The target is a DUF1508 domain-containing protein from Zunongwangia.

Target sequence: MYFKIYKESVGVFRFEFETVHGSFLFKGIGAFRSVDHCMKGITYFKSQSMYDSFFSRETDSGDNPYFLLVDQAGKRLGISDIYSSFTLMEQDINDLKNQIYAAPVEVILE

Starting binder: MRRRRIRREARRLLRRIERAIRRGRDAVSLLRELERLSEFMSDELGDAVLRLEFYLKRRGPRADRRRVERLFRDIVEAFNRDNR

Computed backbone of the complex, before any changes:
Amino acid sequence: MYFKIYKESVGVFRFEFETVHGSFLFKGIGAFRSVDHCMKGITYFKSQSMYDSFFSRETDSGDNPYFLLVDQAGKRLGISDIYSSFTLMEQDINDLKNQIYAAPVEVILE
Amino acid sequence: MRRRRIRREARRLLRRIERAIRRGRDAVSLLRELERLSEFMSDELGDAVLRLEFYLKRRGPRADRRRVERLFRDIVEAFNRDNR
Repeated sequence: MYFKIYKESVGVFRFEFETVHGSFLFKGIGAFRSVDHCMKGITYFKSQSMYDSFFSRETDSGDNPYFLLVDQAGKRLGISDIYSSFTLMEQDINDLKNQIYAAPVEVILE
Repeated sequence: MRRRRIRREARRLLRRIERAIRRGRDAVSLLRELERLSEFMSDELGDAVLRLEFYLKRRGPRADRRRVERLFRDIVEAFNRDNR
């Protein structure tokens, strides 16, 4: 599992968290000014990832589960993909708590 | 602050996204434009847009039509609530 920082356009950077097979797990919400700005966001995620309160459990209008990654004030920092079950979502949350802190960061320029 | 202009542009994007979904065309770039506008509107709208954007990016042509329609309905409902 790893963070991927990429340039979307001039002055617009984003980051995602993926498996080594390229499956998307979650994305940082919003656009960032630079790789360094993305790294500050990623550093915050790593600092909070062990806490269950970092993961806000949500459902869409069809009761499909997803999670948000939130700061202590409830600001939305990240968003997951849609899950087919709460069990699958909770399994991924548990894995993420164990893996985000040490996850490497890959920067994709171009 | 030009909320009326941003809301008008967002409504135009919603109509284009709806047509793209109905015709089976790629809506991801339009959803990215709407995501950008939602930063000036509401968190609920932004979350709903992101959910559909990433579902379509991951599933592509294999996306379940009923789920796409539900996720799009969430966007429309959030858009309508933004002005409350």

All structures and binding outcomes here are predictions from modeled complexes, not measurements.

Q: How does the binder fare with E35Y/D47E, in helices 2 and 3?

A: The calculation disfavors it, and the starting design remains the current lead. E35 forms a salt bridge with target R14, and D47 another with target R76. The variant has no reliably modeled pose, so neither its new contacts nor the replacement responsible can be identified.

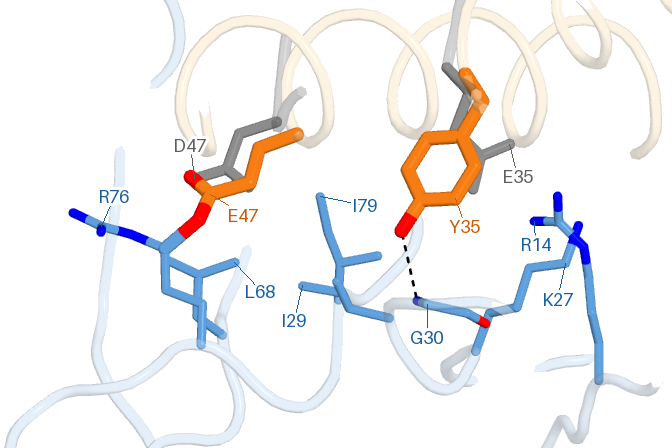
E35Y/D47E near target R14, K27 and R76, with old side chains in gray, new ones in orange and target residues in blue. Here and below, any dashes link polar atoms that lie close in one sampled model; a bond that most other predictions lack is treated as absent in the text.

Q: What comes of R70Q, in helix 4?

A: A predicted gain makes it the current lead. R70 only grazes the target's D60 to N64 stretch, whereas Q70 hydrogen-bonds to D60, S61 and N64. The shorter amide, both donor and acceptor, seems to fit this polar patch better. Binder Y55 and R67 also gain packing against target I82.

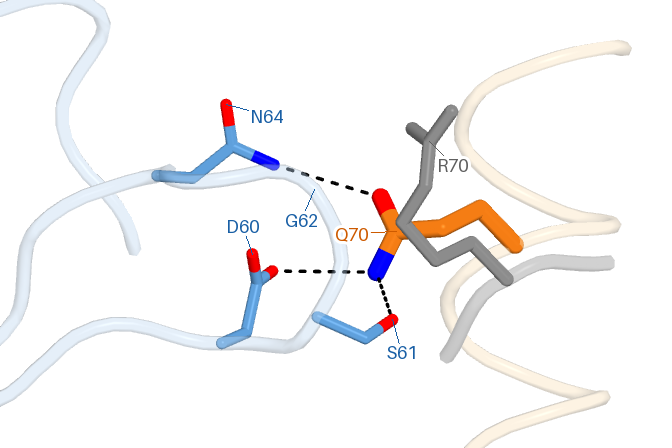
R70Q beside target D60, S61, G62 and N64.

Q: What about R67K, one turn away?

A: The calculation strongly favors it, and it is carried forward with Q70. R67 rests against target N64 and I82; K67 keeps the I82 contact and hydrogen-bonds to N64, while binder Q70 settles against target G62. The charge is unchanged, so lysine's slimmer tip may be what helps.

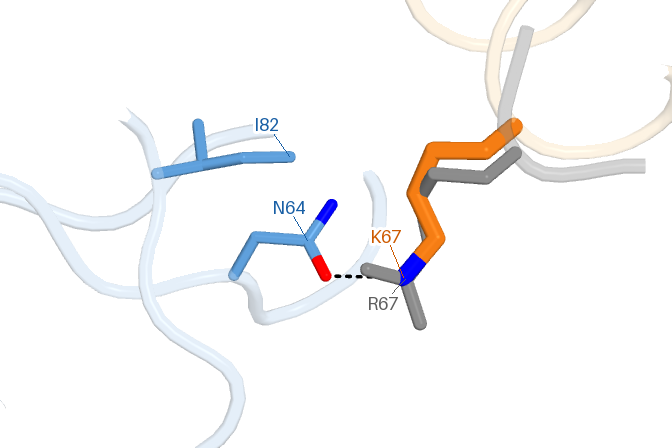
R67K with target N64 and I82.

Q: How does R59N do in helix 3?

A: It brings a predicted loss and is dropped. R59 makes a salt bridge with target D81, while N59 has no lasting contact. Asparagine probably lacks both the reach and the charge needed.

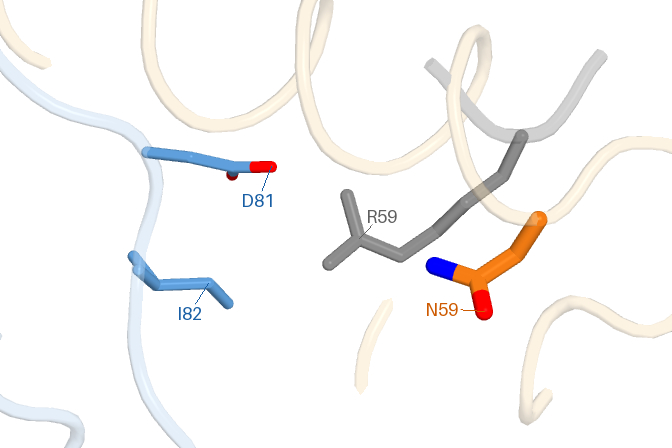
R59N near target D81 and I82.

Q: What follows from L50F, an aromatic replacement in helix 3?

A: This variant is disfavored. L50 lies against target K27, I29 and I79, and F50 loses I29. Binder E35 and K57 lose their salt bridges to target R14 and E16, and binder K67 leaves target I82. The rigid ring may disturb how the helices sit.

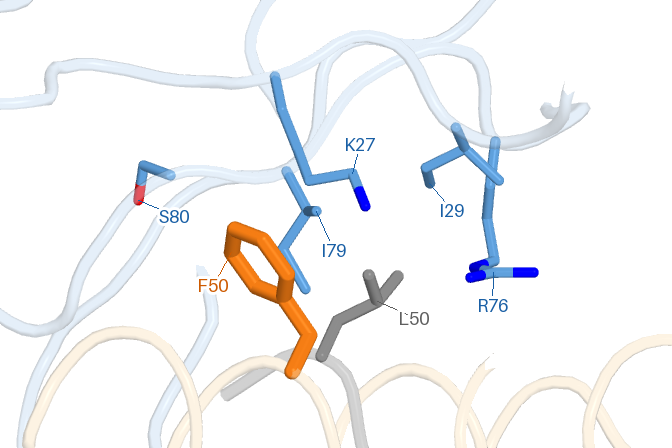
L50F among target K27, I29 and I79.

Q: What does R58Y/Q70N do across helices 3 and 4?

A: The prediction is a loss. Y58 trades the salt bridge with target D81 for a hydrogen bond to target E16 and packing on F24. N70, one carbon shorter than glutamine, loses its hydrogen bonds and just brushes target S61. Binder K67 also leaves target N64 and I82. Either replacement could be responsible.

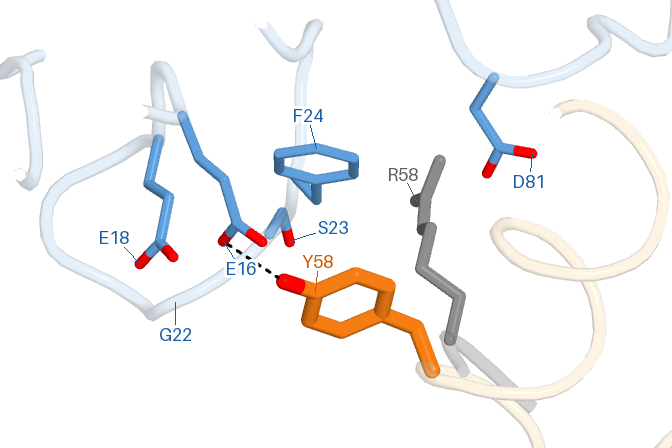
R58Y with target E16, F24 and D81.

Q: What is the effect of E53N, in helix 3?

A: The prediction hardly moves, so the current lead stays. The salt bridge from E53 to target K27 disappears, and N53 finds no regular partner. A new bridge between binder R32 and target E8 may compensate, or the original may contribute little.

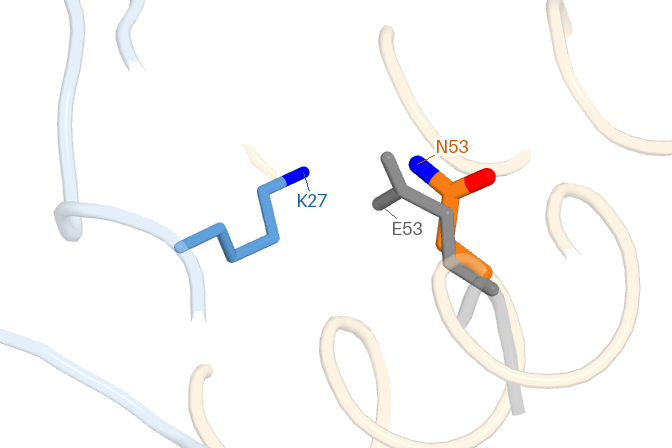
E53N beside target K27.

Q: Where does F54W/K67I leave the design?

A: It is disfavored by the calculation. F54 touches target F24, F26, K27, S80 and D81; the larger W54 keeps only F24 and K27 and adds E16. I67 cannot hydrogen-bond through its side chain to target N64 and scarcely reaches I82. Both changes look costly, but their shares are unknown.

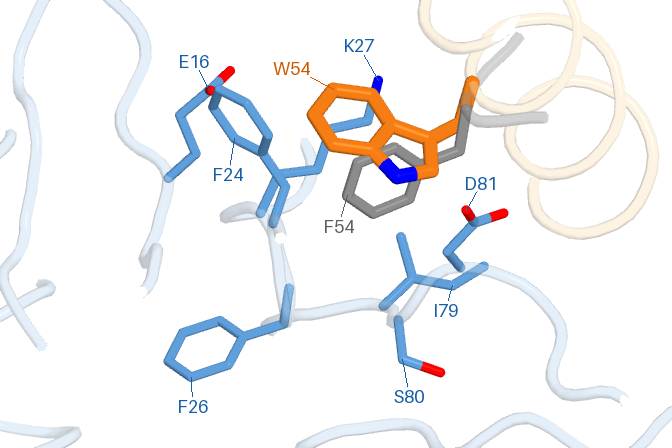
F54W among target E16, F24, F26, K27, S80 and D81.

Q: And Y55Q, in helix 3?

A: A loss is predicted. Both side chains pack against target I82, although glutamine offers less nonpolar surface. Binder F54 gains contact with target I79, but binder R59 loses its bridge to target D81, which may matter here as it seems to in R59N.

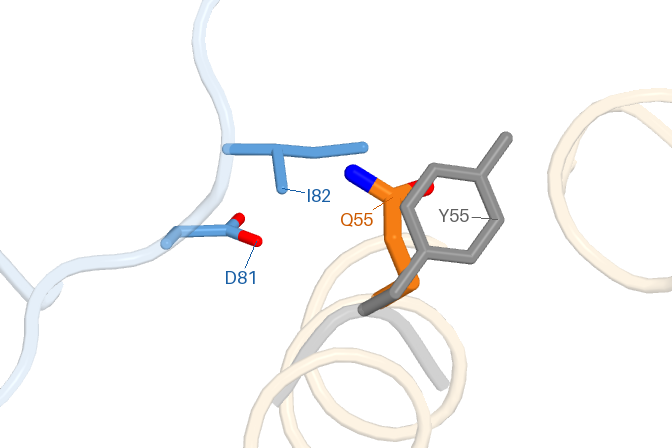
Y55Q next to target D81 and I82.

Q: How is R58G/Q70F judged?

A: The predicted loss is large. G58 has no side chain to pair with target D81, and glycine tends to destabilize helices. F70 abandons the hydrogen bonds to target D60, S61 and N64, and binder K67 loses its contacts too. The damage cannot be divided between the replacements.

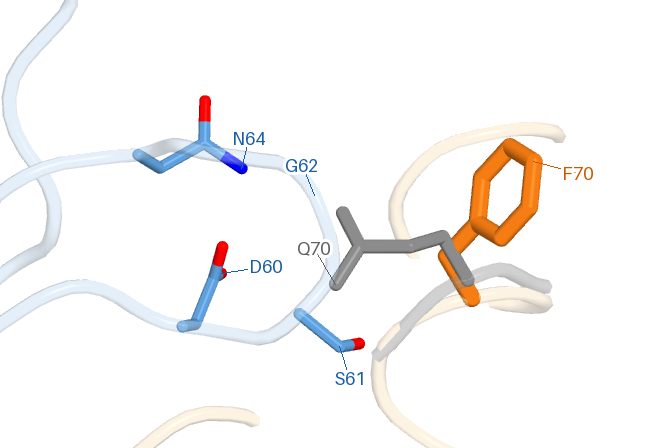
Q70F near target D60, S61, G62 and N64.

Q: What happens with the neighboring pair L50F/R51V?

A: It is strongly disfavored. The binder shifts, with F50 now against target R14 and I29. R51 packs on target D60, Y66 and I82 and hydrogen-bonds to Y66, whereas V51 reaches only I29. Binder R36 and D43 lose their bridges to target E8 and R76. Since L50F alone costs less, R51V probably adds to the loss.

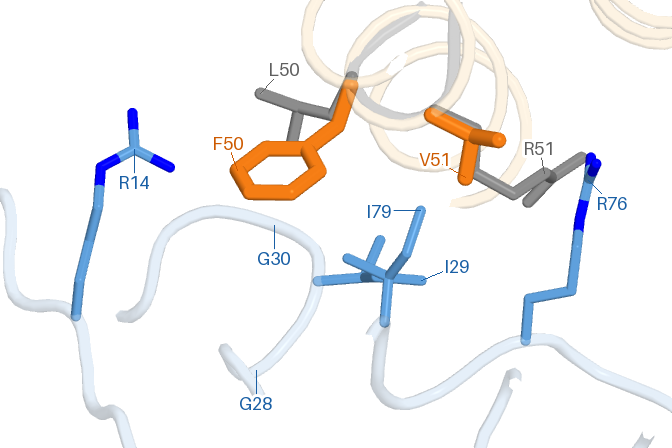
L50F/R51V with target R14, I29 and I79, the old binder laid onto the new pose.

Q: How does E35R/D47A turn out?

A: It gives a large predicted loss, and no dependable pose. In the current lead, E35 bridges to target R14 and K27, and D47 to target R76. Reversing one charge and deleting the other plausibly spoils the match to these basic residues.

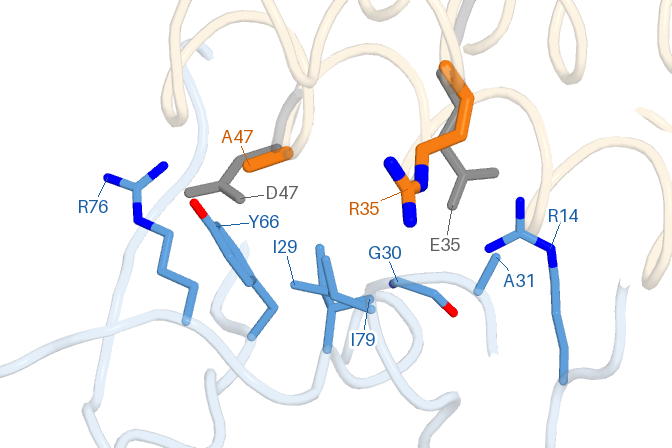
E35R/D47A near target R14, I29 and R76.

Q: What does D47I do on its own?

A: The calculation rates it about level, and it is not kept. I47 gives up the salt bridge but packs against target Y66, R76 and I79, while binder D43 loses some packing on R76. Nonpolar contact appears able to stand in for charge here.

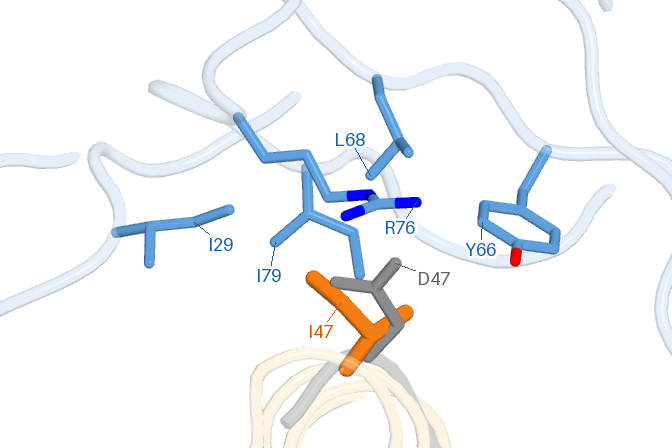
D47I among target Y66, R76 and I79.

Q: What is the verdict on F54I/N83G, in helices 3 and 4?

A: A large predicted gain makes this variant the current lead. I54 retains target F24, K27 and D81 but lets go of F26 and S80. Position 83, near the binder's end, has no persistent target contact before or after. The contacts do not explain the gain, and neither replacement can be credited alone.

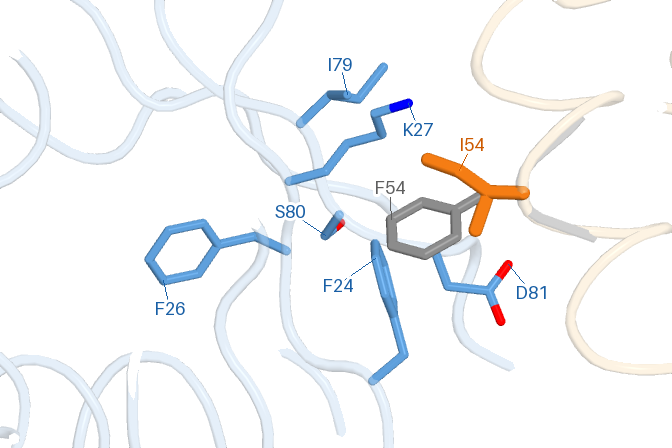
F54I with target F24, F26, K27, S80 and D81.

Q: How does D43S, in helix 3, compare?

A: It is essentially neutral in the calculation and is left behind. S43 still touches target R76 but forms no salt bridge. That bridge may be dispensable while binder D47 pairs with the same arginine.

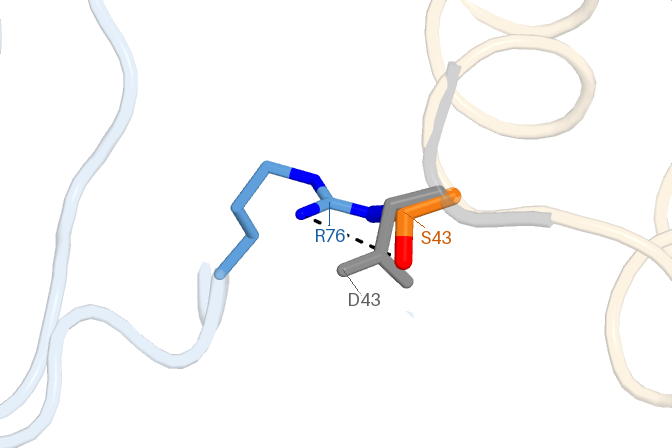
D43S beside target R76.

Q: What comes of D47Y?

A: The calculation disfavors it. Y47 packs against target I29 and R76 without a salt bridge, and binder D43 loses its hold on R76 as well. Isoleucine is tolerated here, so the likelier problem is a bulky ring that costs both bridges at once.

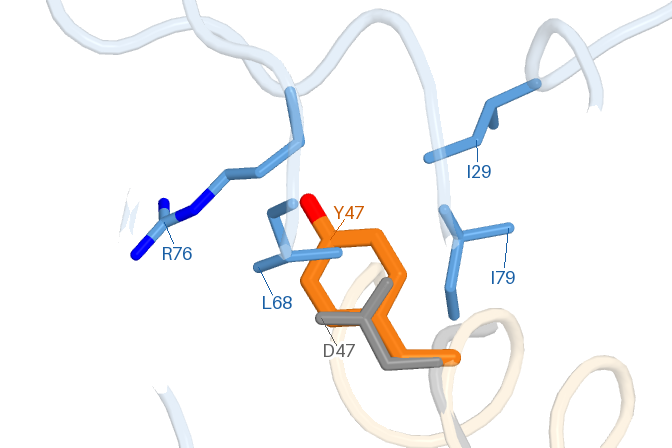
D47Y with target I29 and R76.

Q: And D47E by itself?

A: No clear change is predicted, and D47 stays. E47 keeps the bridge to target R76, packs against Y66 and L68, and hydrogen-bonds to Y66, yet these additions bring no evident benefit. This tolerance points to E35Y as the trouble in E35Y/D47E, although the surrounding design has since changed.

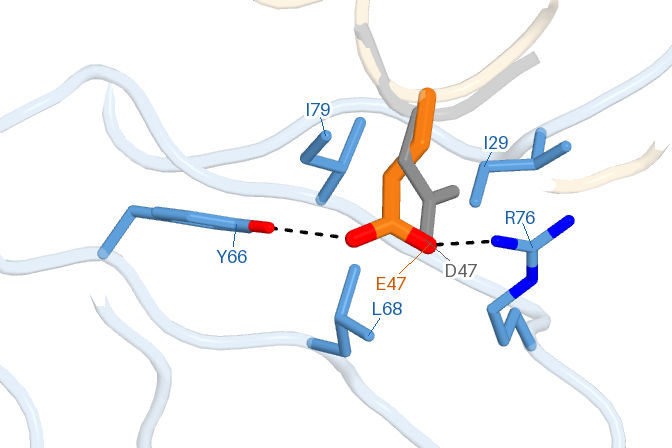
D47E among target Y66, L68 and R76.

Q: How does R51K fare, in helix 3?

A: It is a predicted loss. K51 gains a salt bridge with target D60 and still packs on Y66, but loses the hydrogen bond to that tyrosine. Arginine's broad, flat tip seems to offer more here than charge alone.

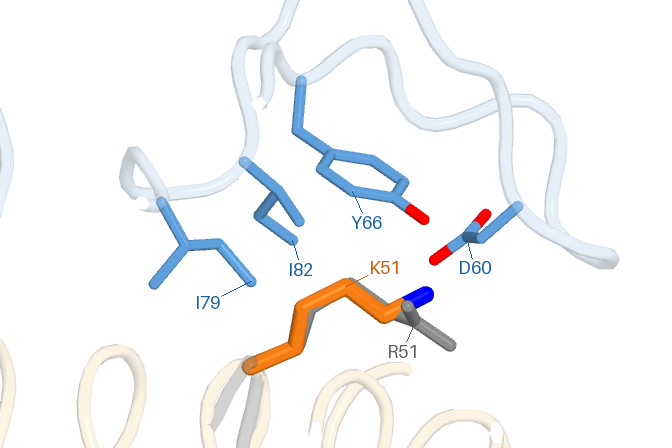
R51K with target D60 and Y66.

Q: What does R58L/D74E bring?

A: The variant is disfavored. L58 keeps the packing on target F24 and D81 but loses the salt bridge. E74 adds packing and a backbone hydrogen bond at target S61, yet still sits near the like-charged D60, and binder Q70 loses its own bond to S61. Either replacement may account for the loss.

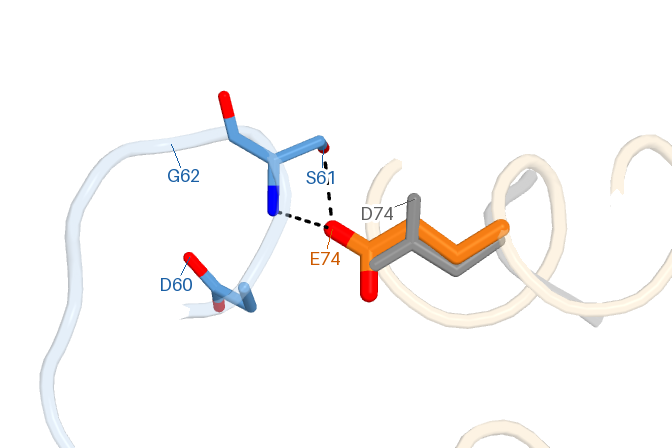
D74E near target D60, S61 and G62.

The best design overall carries F54I/K67 and Q70 at the interface, plus G83; its full set of replacements is F54I/R67K/R70Q/N83G. The calculation strongly favors it over the start and models its interface with confidence.

Final binder: MRRRRIRREARRLLRRIERAIRRGRDAVSLLRELERLSEFMSDELGDAVLRLEIYLKRRGPRADRRKVEQLFRDIVEAFNRDGR

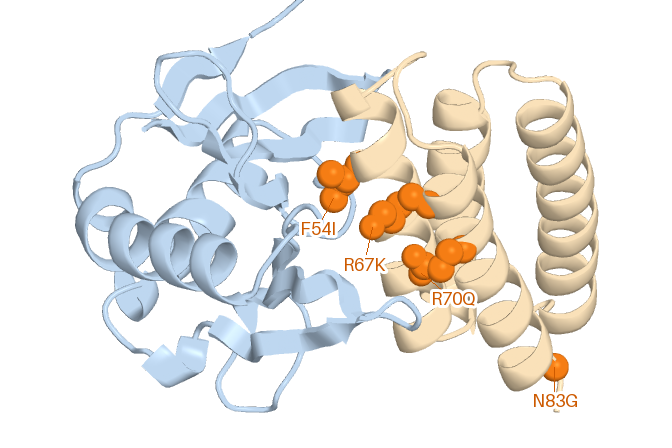
The final complex, with the target in pale blue, the binder in pale orange and side chains that differ from the start as orange spheres.

For this target, the predictions favor a binder with a moderately sized nonpolar center on helix 3: L50 against target I29 and I79, Y55 against target I82, and I54 against target F24 and K27, though isoleucine is only tested alongside G83. On helix 4, they favor K67 and Q70, placed to hydrogen-bond with the target's D60, S61 and N64.

Around that center, they favor R51 against target Y66, R59 and probably R58 against target D81, and probably an acidic residue at 35 facing target R14 and K27. Binder positions 43 and 53 can each lose their charge, and 47 accepts aspartate, glutamate or isoleucine. The changes to avoid, by these predictions, are aromatic rings at 47 or 50, shorter side chains at 51 or 59, glutamine at 55, and combinations that break the hydrogen bonds made by K67 and Q70.